User: The target is a MoaD/ThiS family protein.

Target sequence: MELGSIKIRKDGKTIIVDEDATAREIKRILNLPPDSVLINARNEAIRDDERIGDKVHDGESVGAIPSYVKW

Starting antibody Fv, with heavy chain (HC) and light chain (LC) each numbered sequentially: VH: EVKLEESGGGLVQPGGSMKLSCVASGFTFDWGSMNWVRQSPEKGLEWVAEISLYKNLSVTYYAESVKGRFTISSDKSKRSVYLQMNNLRAEDTGIYFCSLDIDKSSYWGQGTLVTVSS VL: QAVVTQESALTTSPGETVTLTCRSSTGALATRNHVNWVQEKPDHLFTGLIGGTTNRTPGVPARFSGSLIGDKAALTITGAQTDDEAIYFCALVHNLEIVFGGGTKLTVL

In silico complex, binder last:
Amino acid sequence: MELGSIKIRKDGKTIIVDEDATAREIKRILNLPPDSVLINARNEAIRDDERIGDKVHDGESVGAIPSYVKW
Amino acid sequence: EVKLEESGGGLVQPGGSMKLSCVASGFTFDWGSMNWVRQSPEKGLEWVAEISLYKNLSVTYYAESVKGRFTISSDKSKRSVYLQMNNLRAEDTGIYFCSLDIDKSSYWGQGTLVTVSS
Amino acid sequence: QAVVTQESALTTSPGETVTLTCRSSTGALATRNHVNWVQEKPDHLFTGLIGGTTNRTPGVPARFSGSLIGDKAALTITGAQTDDEAIYFCALVHNLEIVFGGGTKLTVL
């Protein structure tokens, strides 16, 4: 694994990405809808322009919800 | 009748920690969006954090200015939402309000004052 | 960073219809922005008026309505009352953040 890379898991799939990649890029790589909201294992939402390494630890699982919902 | 009551504010030194509480009643604590919003003379109203409750899922959202320092959480059994604030700075000073969005309706508490000063 | 802009101040008279507006620097507002309107009265008393852009919160008088007009969100008070003198804030969602406007001071004379 290269320096500055992390493993991200979702639905049995593992990817290795640059820790500086954005959540938007991660969603594209994981084939998720552009309007979905990526969440970390602690259920924190990750903005499309946030650096993935700031919110996701190496080897961590991520999830997604269909879109932002205001009840 | 929906009611929100904040507590836990007070005086704290820079670098310190404080935990705010919001007790909610008058709705089922299974779904809704609970927010912390603060008001200061310098910045007006500023959203701080949100916890969105949906079935067994709770998703948290943070303002960039508080990420890594603040944690929002909930306890359904106590009908409470919390804001753990760490590494406090002078610019975190303000009146902190708990607000609830549910059924596209908006409810606000009366606020609790947080003062971060030497 | 989204900047939310509201009129700084508006003056109206009892019985008049007044419309307050809320604009985002990032583009036209839509339902996905979840626009809320909140009233502030003295000693930091906040009352939610409108949620979900158009929905009046229970207990809010029917003279308050929310809408989208062109690229902006609007709060309309139909038949303003002297008791409506207050500061009105809009809030909207952009990029998973809630952004407040600076507030409009409404004077009713």
């Amino acid at each position: 694994m290269e320096l500055g890379s992390i493993k991200i898991r979702k639905d049995g799939k593992t990817i290795i990405v640059d820790e500086d990649a954005t959540a938007r890029e991660i969603k594209r790589i994981l084939n998720l809808p552009p309007d979905s909201v990526l969440i970390n294992a602690r259920n924190e939402a990750i903005r499309d322009d946030e650096r993935i390494g700031d919110k996701v630890h190496d080897g961590e699982s991520v999830g997604a919800i269909p879109s932002y919902v205001k009840w | 009748e929906v009611k929100l009551e904040e507590s836990g504010g007070g005086l704290v030194q820079p670098g310190g920690s404080m935990k705010l509480s919001c007790v909610a009643s008058g709705f089922t604590f299974d779904w809704g969006s609970m927010n912390w919003v603060r008001q200061s003379p310098e910045k007006g109203l500023e959203w701080v954090a949100e916890i969105s409750l949906y079935k067994n899922l709770s998703v948290t959202y943070y303002a960039e200015s508080v990420k890594g320092r603040f944690t929002i959480s909930s306890d359904k059994s106590k009908r409470s939402v919390y804001l753990q604030m760490n590494n406090l700075r002078a610019e975190d000073t303000g009146i902190y309000f708990c607000s609830l969005d549910i059924d596209k309706s908006s409810y606000w508490g009366q606020g609790t004052l947080v003062t971060v000063s030497s | 960073q989204a900047v939310v802009t509201q009129e700084s101040a508006l003056t109206t008279s009892p019985g008049e219809t007044v419309t307050l507006t809320c604009r985002s620097s990032t583009g036209a507002l839509a339902t996905r922005n979840h626009v809320n309107w909140v009233q502030e009265k003295p000693d930091h008393l906040f009352t939610g008026l409108i949620g979900g852009t158009t929905n009046r919160t229970p207990g809010v008088p029917a003279r308050f309505s929310g809408s989208l007009i062109g690229d902006k969100a609007a709060l309309t008070i139909t038949g303003a009352q002297t008791d409506d003198e207050a500061i009105y804030f809009c809030a909207l969602v952009h990029n998973l953040e809630i952004v407040f406007g600076g507030g409009t001071k409404l004077t009713v004379l």

Reply: All structures and effects on binding here are computed estimates, and none has been tested by experiment.

User: The first candidate is HC G32V, in CDR-H1, where the glycine only grazes target Trp71. What happens?

Reply: It is predicted to weaken binding greatly, so the starting Fv remains the working design. No reliable pose emerges, leaving the cause uncertain. A branched valine may restrict a loop shape that glycine adopts easily.

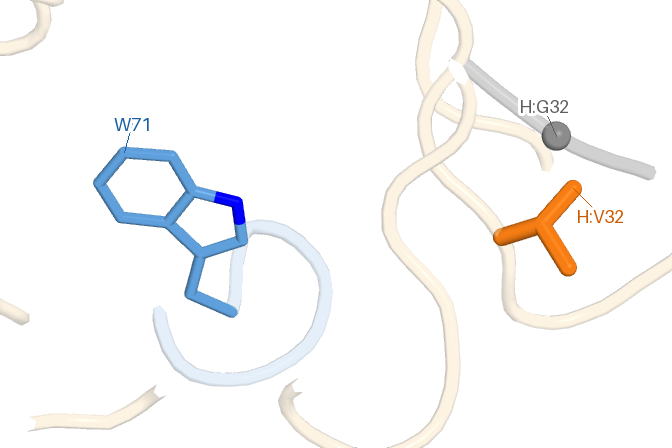
HC G32V beside target Trp71, with the old side chain gray, the new one orange and target residues blue. Here and below, any dashes link polar atoms that lie close in one sampled model; the text goes by what most predictions agree on, which may be fewer bonds.

User: What about LC N95P with LC L96I, in CDR-L3? Asn95 rests on target Arg47 and hydrogen-bonds to it and to Asp49, while Leu96 lies against target Val37, Arg47 and Tyr68.

Reply: Predicted affinity is far lower, and the pair is dropped. The complex cannot be modeled with confidence. Proline restricts the backbone and isoleucine branches closer to it than leucine does, so either could distort the loop.

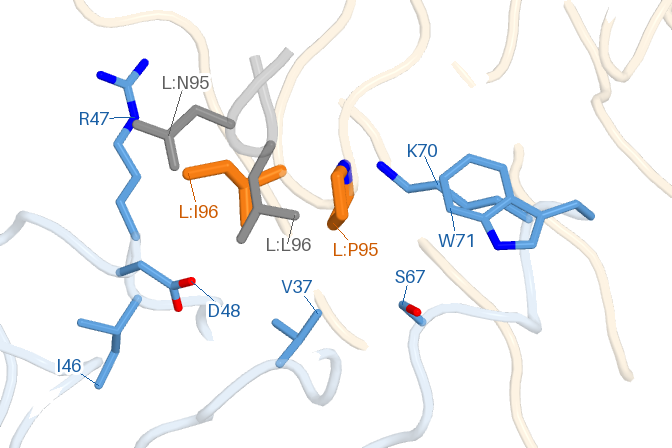
LC N95P and L96I, with target residues including Val37, Arg47 and Asp48.

User: And HC E50H with LC I98K? HC Glu50, in CDR-H2, hydrogen-bonds to target Tyr68 and forms a salt bridge with Lys70. LC Ile98 brushes both.

Reply: This is computed to be highly unfavorable and is not kept. There is no trustworthy pose, but removing an acid and adding a base near target Lys70 plausibly turns attraction into repulsion. The two effects cannot be separated.

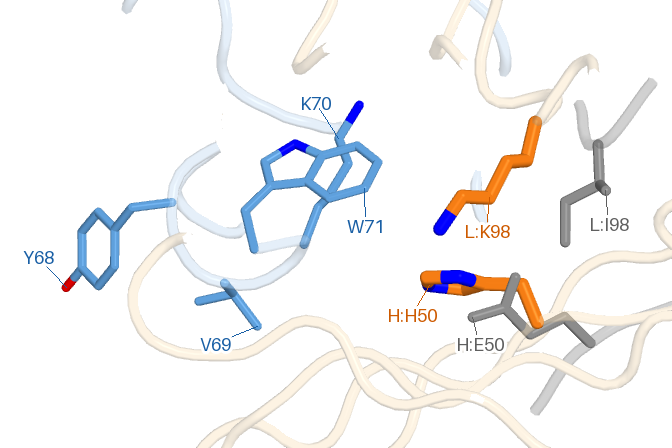
HC E50H and LC I98K near target Tyr68, Val69, Lys70 and Trp71.

User: How does LC N95D fare, replacing the asparagine that contacts target Arg47 and Asp49?

Reply: It is expected to enhance affinity and enters the working design. Asp95 still rests on target Arg47, and trades the old hydrogen bonds for one to the Asp48 backbone. A negative charge near the arginine may help, although no salt bridge appears and target Asp48 and Asp49 carry like charges close by.

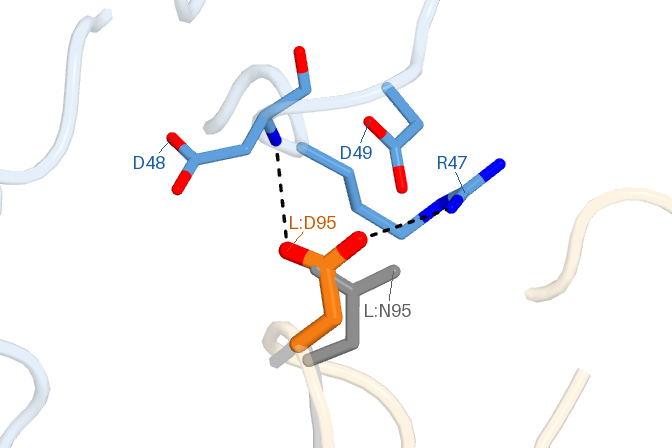
LC N95D with target Arg47, Asp48 and Asp49.

User: Suppose that aspartate, lying against target Arg47 and bonded to the Asp48 backbone, changes again through LC D95H.

Reply: The mutation is predicted to be very damaging, so Asp95 stays. No dependable pose results. Histidine is bulkier and lacks the negative charge, which suggests the site prefers a short, ideally acidic, polar group.

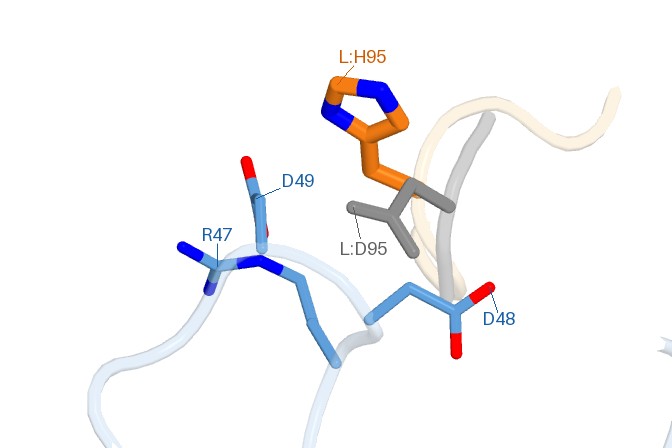
LC D95H with target Arg47, Asp48 and Asp49.

User: What of HC Y54F with LC L96E? HC Tyr54, in CDR-H2, currently has no consistent target contact, and LC Leu96 sits on target Val37, Arg47 and Tyr68.

Reply: Together they are expected to reduce affinity sharply and are discarded. The binder's placement becomes uncertain. Putting a charge against target Val37 and Tyr68 is the likelier problem, though the loss of the tyrosine hydroxyl is not tested separately.

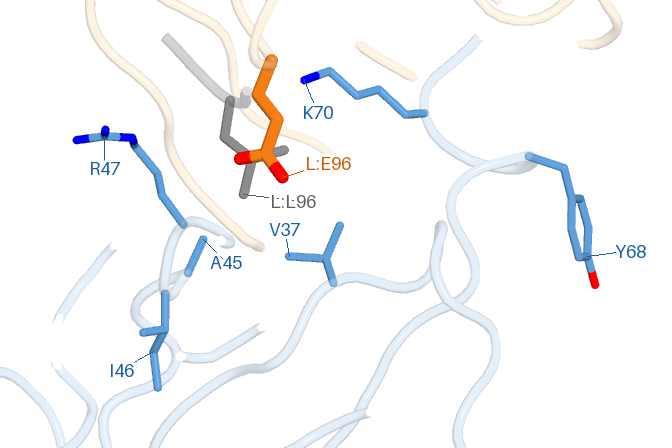
LC L96E with target residues including Val37, Arg47 and Tyr68.

User: HC Leu57, in CDR-H2, makes only glancing contact with target Asn43. What does HC L57A do?

Reply: It is predicted to weaken binding severely, and leucine is retained. No convincing pose is found. So light a contact does not explain the loss, though leucine may support the loop's shape.

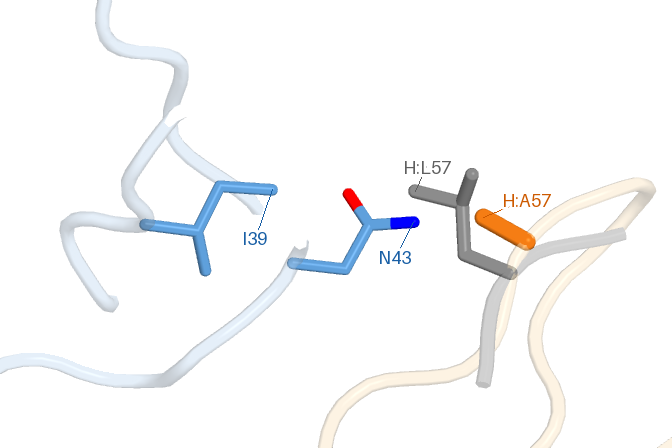
HC L57A near target Ile39 and Asn43.

User: And HC S52A, in the same loop, where the serine hydrogen-bonds to target Trp71?

Reply: Predicted affinity is much lower, so Ser52 stays. Alanine merely grazes target Val69, and HC Tyr62 loses its contact with target Glu44. Removing the hydroxyl probably costs a polar anchor, which new packing of HC Val59 on target Ile39 and Ile65 does not replace.

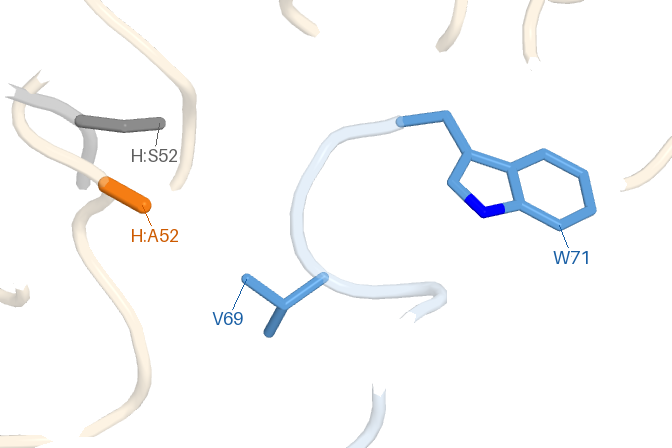
HC S52A with target Val69 and Trp71.

User: HC Trp31, in CDR-H1, lies against target Trp71. What follows from HC W31N?

Reply: It is predicted to be advantageous and joins LC N95D in the working design. Asn31 keeps the contact with target Trp71, and HC Tyr54 gains one with target Val69. A large ring seems unnecessary here, and the smaller residue may let neighboring loops settle against the target's tail.

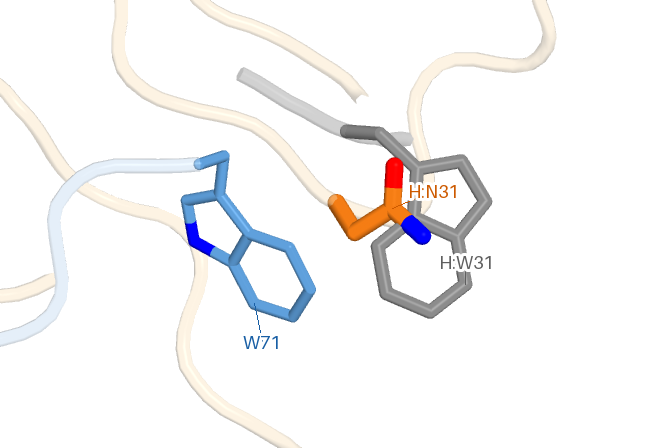
HC W31N beside target Trp71.

User: In this working design, HC Ser52 only skims target Val69 and Trp71. How about HC S52M?

Reply: That is computed to be strongly unfavorable and is set aside. Methionine presses on target Lys70 and the binder shifts, separating HC Asn31 from target Trp71 and HC Glu50 from target Tyr68. Since alanine also fares poorly, the position seems to need a side chain both small and polar.

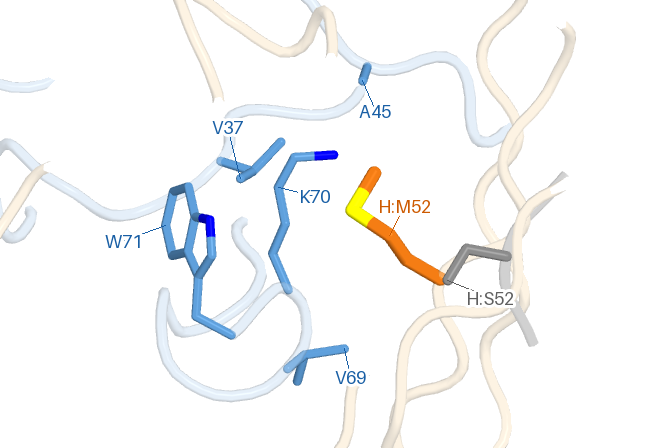
HC S52M with target residues including Val69, Lys70 and Trp71.

User: What if HC G32V is combined with LC H34Y? HC Gly32 grazes target Trp71, while LC His34, in CDR-L1, rests on target Tyr68 and Lys70.

Reply: The combination is expected to reduce affinity, so neither is adopted. Both new residues keep their predecessors' contacts, but HC Tyr54 leaves target Pro66 and Val69. Added bulk may nudge the loops out of place. Valine's earlier result makes it a suspect, though the blame cannot be assigned here.

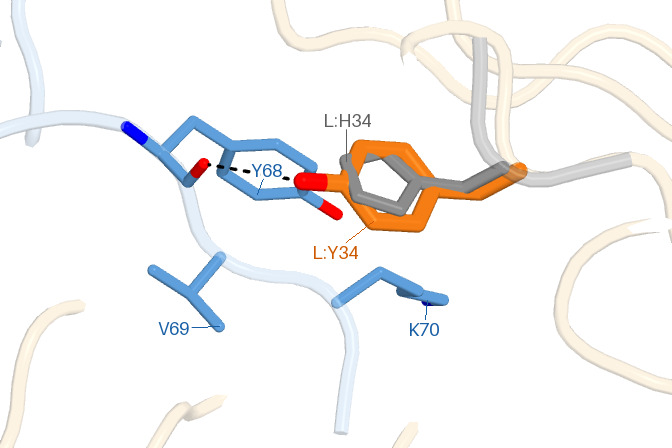
LC H34Y with target Tyr68, Val69 and Lys70.

User: Consider HC S33G with LC R32K. HC Ser33, in CDR-H1, lightly touches target Val69, Lys70 and Trp71. LC Arg32, in CDR-L1, has no lasting target contact.

Reply: Predicted affinity is higher, and both pass into the working design. HC Gly33 just brushes target Trp71, and LC Lys32 still makes no steady contact. HC Asp101 now packs against target Trp71 and HC Leu57 against target Asn43, while HC Glu50 loses its packing on target Tyr68. Glycine may make room for the tail, but neither mutation can be credited alone.

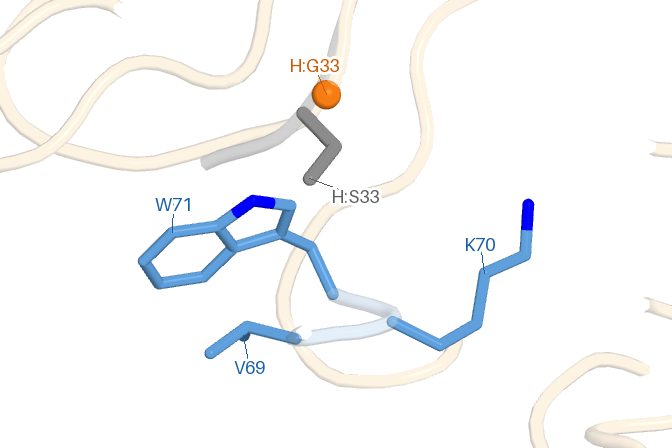
HC S33G near target Val69, Lys70 and Trp71.

User: HC Asp101, in CDR-H3, forms a salt bridge with target Lys70 and touches Trp71. What is predicted for HC D101H?

Reply: It is predicted to weaken binding, so aspartate remains. Histidine touches both residues but loses the salt bridge. The pose moves, and target Trp71 leaves HC Asn31 and Gly32 for HC Asn35 and Val37. The charge pair probably helps position the tail.

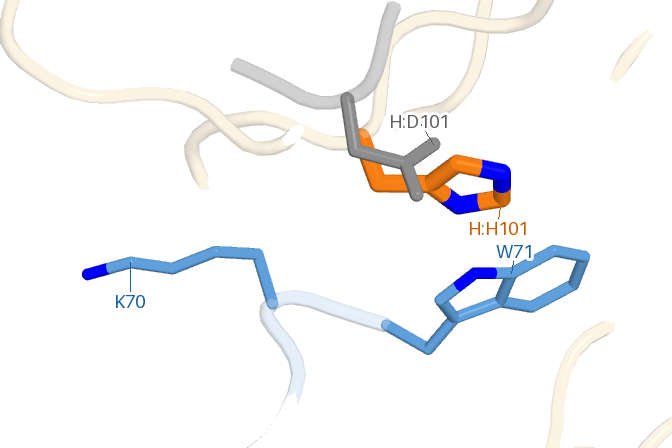
HC D101H with target Lys70 and Trp71.

User: What about LC L96Y alone, at the leucine lying against target Val37, Arg47 and Tyr68?

Reply: It is predicted to be highly damaging and is not carried forward. Tyrosine keeps target Val37 and Arg47 and hydrogen-bonds to Asp48, but gives up Tyr68. Leucine's nonpolar fit apparently matters more than added hydrogen bonds, consistent with the results for the pairs containing isoleucine or glutamate here.

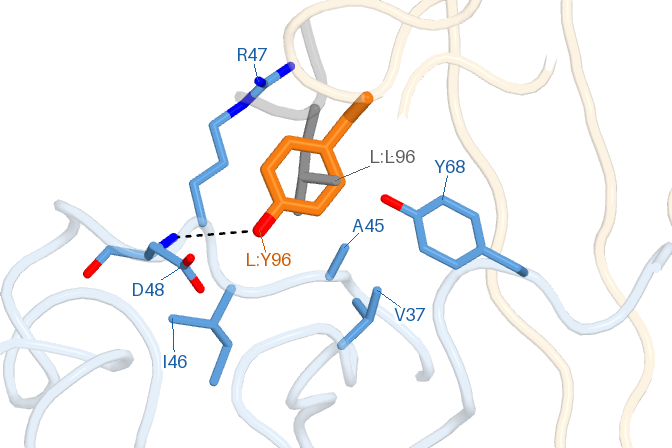
LC L96Y with target residues including Val37, Arg47, Asp48 and Tyr68.

User: HC Ser58, in CDR-H2, makes faint contact with target Asn43. How does HC S58G compare?

Reply: It is expected to reduce affinity greatly, so serine stays. Glycine has the same faint contact, but HC Gly32 and Ser52 lose their hydrogen bonds to target Trp71, and HC Tyr54 leaves target Val69. A more flexible CDR-H2 may hold the tail less well.

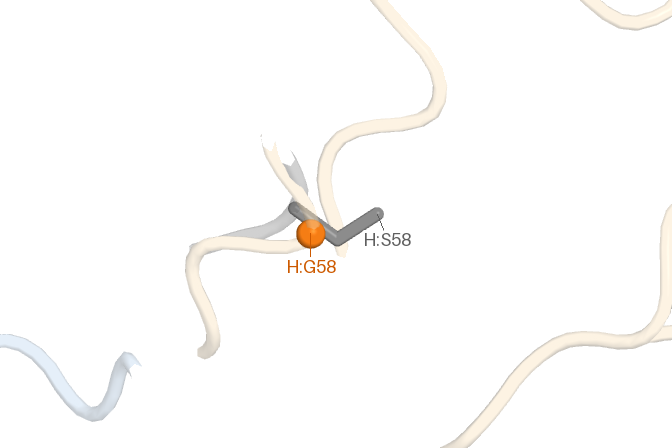
HC S58G, with no target residue near enough to be drawn.

User: And LC I98E, in CDR-L3, where the isoleucine brushes target Tyr68 and Lys70?

Reply: Predicted affinity is far lower, and isoleucine is kept. Glutamate does form a salt bridge with target Lys70, while HC Leu57 loses its packing on target Asn43. These contacts hardly account for so large a drop. One possibility is that burying another acid near HC Glu50 and Asp101 costs more than the bridge returns.

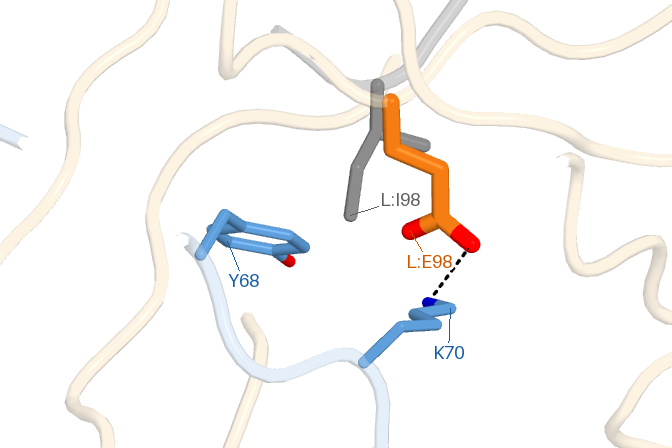
LC I98E with target Tyr68 and Lys70.

User: What happens with HC G32Q and HC V59I? Gly32 hydrogen-bonds to target Trp71 through its backbone. Val59, in CDR-H2, skims target Ile39, Asn43, Ala45 and Ile65.

Reply: The pair is computed to be unfavorable and is left out. HC Ile59 packs more fully on target Ile39, Asn43 and Ile65, but HC Gln32 has no steady contact. The binder shifts, and HC Asn31 and Ser52 lose their hold on target Trp71. Disturbing the tail may outweigh the new packing, though isoleucine alone is untested.

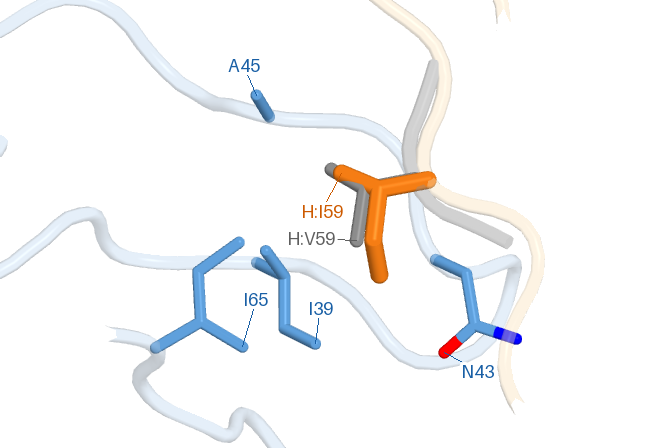
HC V59I with target Ile39, Asn43, Ala45 and Ile65.

User: How about LC H34L, replacing the histidine that rests on target Tyr68 and Lys70?

Reply: It is predicted to weaken binding, so His34 stays. Leucine packs against target Trp71 instead, which loses its contacts with HC Asn31, Gly32 and Ser52. New bonds from HC Glu50 to target Lys70 and HC Asp101 to target Trp71 apparently do not compensate. Histidine's compact, polar ring may keep the tail aligned.

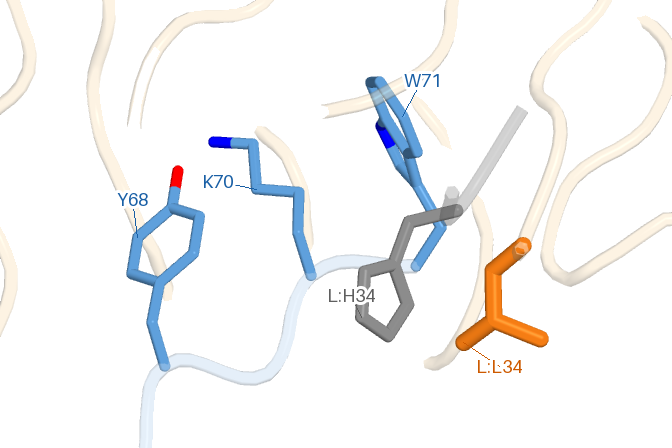
LC H34L with target Tyr68, Lys70 and Trp71.

User: Which design is best overall, and what does this target want from a binder?

Reply: The best carries HC W31N, HC S33G, LC R32K and LC N95D. Its predicted affinity is much higher than the starting Fv's, and its interface is modeled with confidence.

Final sequence: VH: EVKLEESGGGLVQPGGSMKLSCVASGFTFDNGGMNWVRQSPEKGLEWVAEISLYKNLSVTYYAESVKGRFTISSDKSKRSVYLQMNNLRAEDTGIYFCSLDIDKSSYWGQGTLVTVSS VL: QAVVTQESALTTSPGETVTLTCRSSTGALATKNHVNWVQEKPDHLFTGLIGGTTNRTPGVPARFSGSLIGDKAALTITGAQTDDEAIYFCALVHDLEIVFGGGTKLTVL

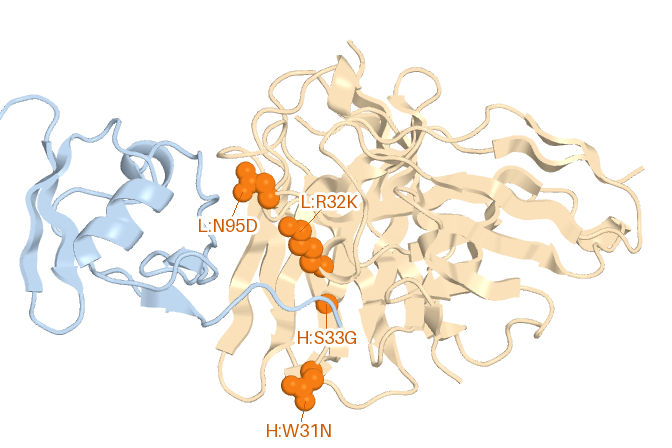
The final complex, with the target pale blue, the binder pale orange and side chains that differ from the start as orange spheres.

The predictions favor holding two regions of the target. At the tail, from Tyr68 to Trp71, they favor small residues at HC 31 to 33 and a small hydroxyl at HC 52. HC Asp101 supplies the acid for target Lys70, HC Glu50 hydrogen-bonds to target Tyr68, and LC His34 and Val93 pack against both.

Along the target loop from Asn43 to Asp49, HC Thr60 makes backbone hydrogen bonds and HC Tyr61 and Tyr62 provide aromatic packing. HC Glu64 and LC Glu97 pair with target Arg47, and HC Lys67 with target Glu50 and Asp54, although these positions are not varied. A short acid is favored at LC 95, and leucine at LC 96 spans target Val37, Arg47 and Tyr68.

The predictions argue against extra bulk at HC 32 and 52, charge at LC 98, removing the acid at HC 101, and trimming HC Leu57 or Ser58 despite their modest contacts. They favor preserving the fit around the target's tail over adding an isolated hydrogen bond or salt bridge.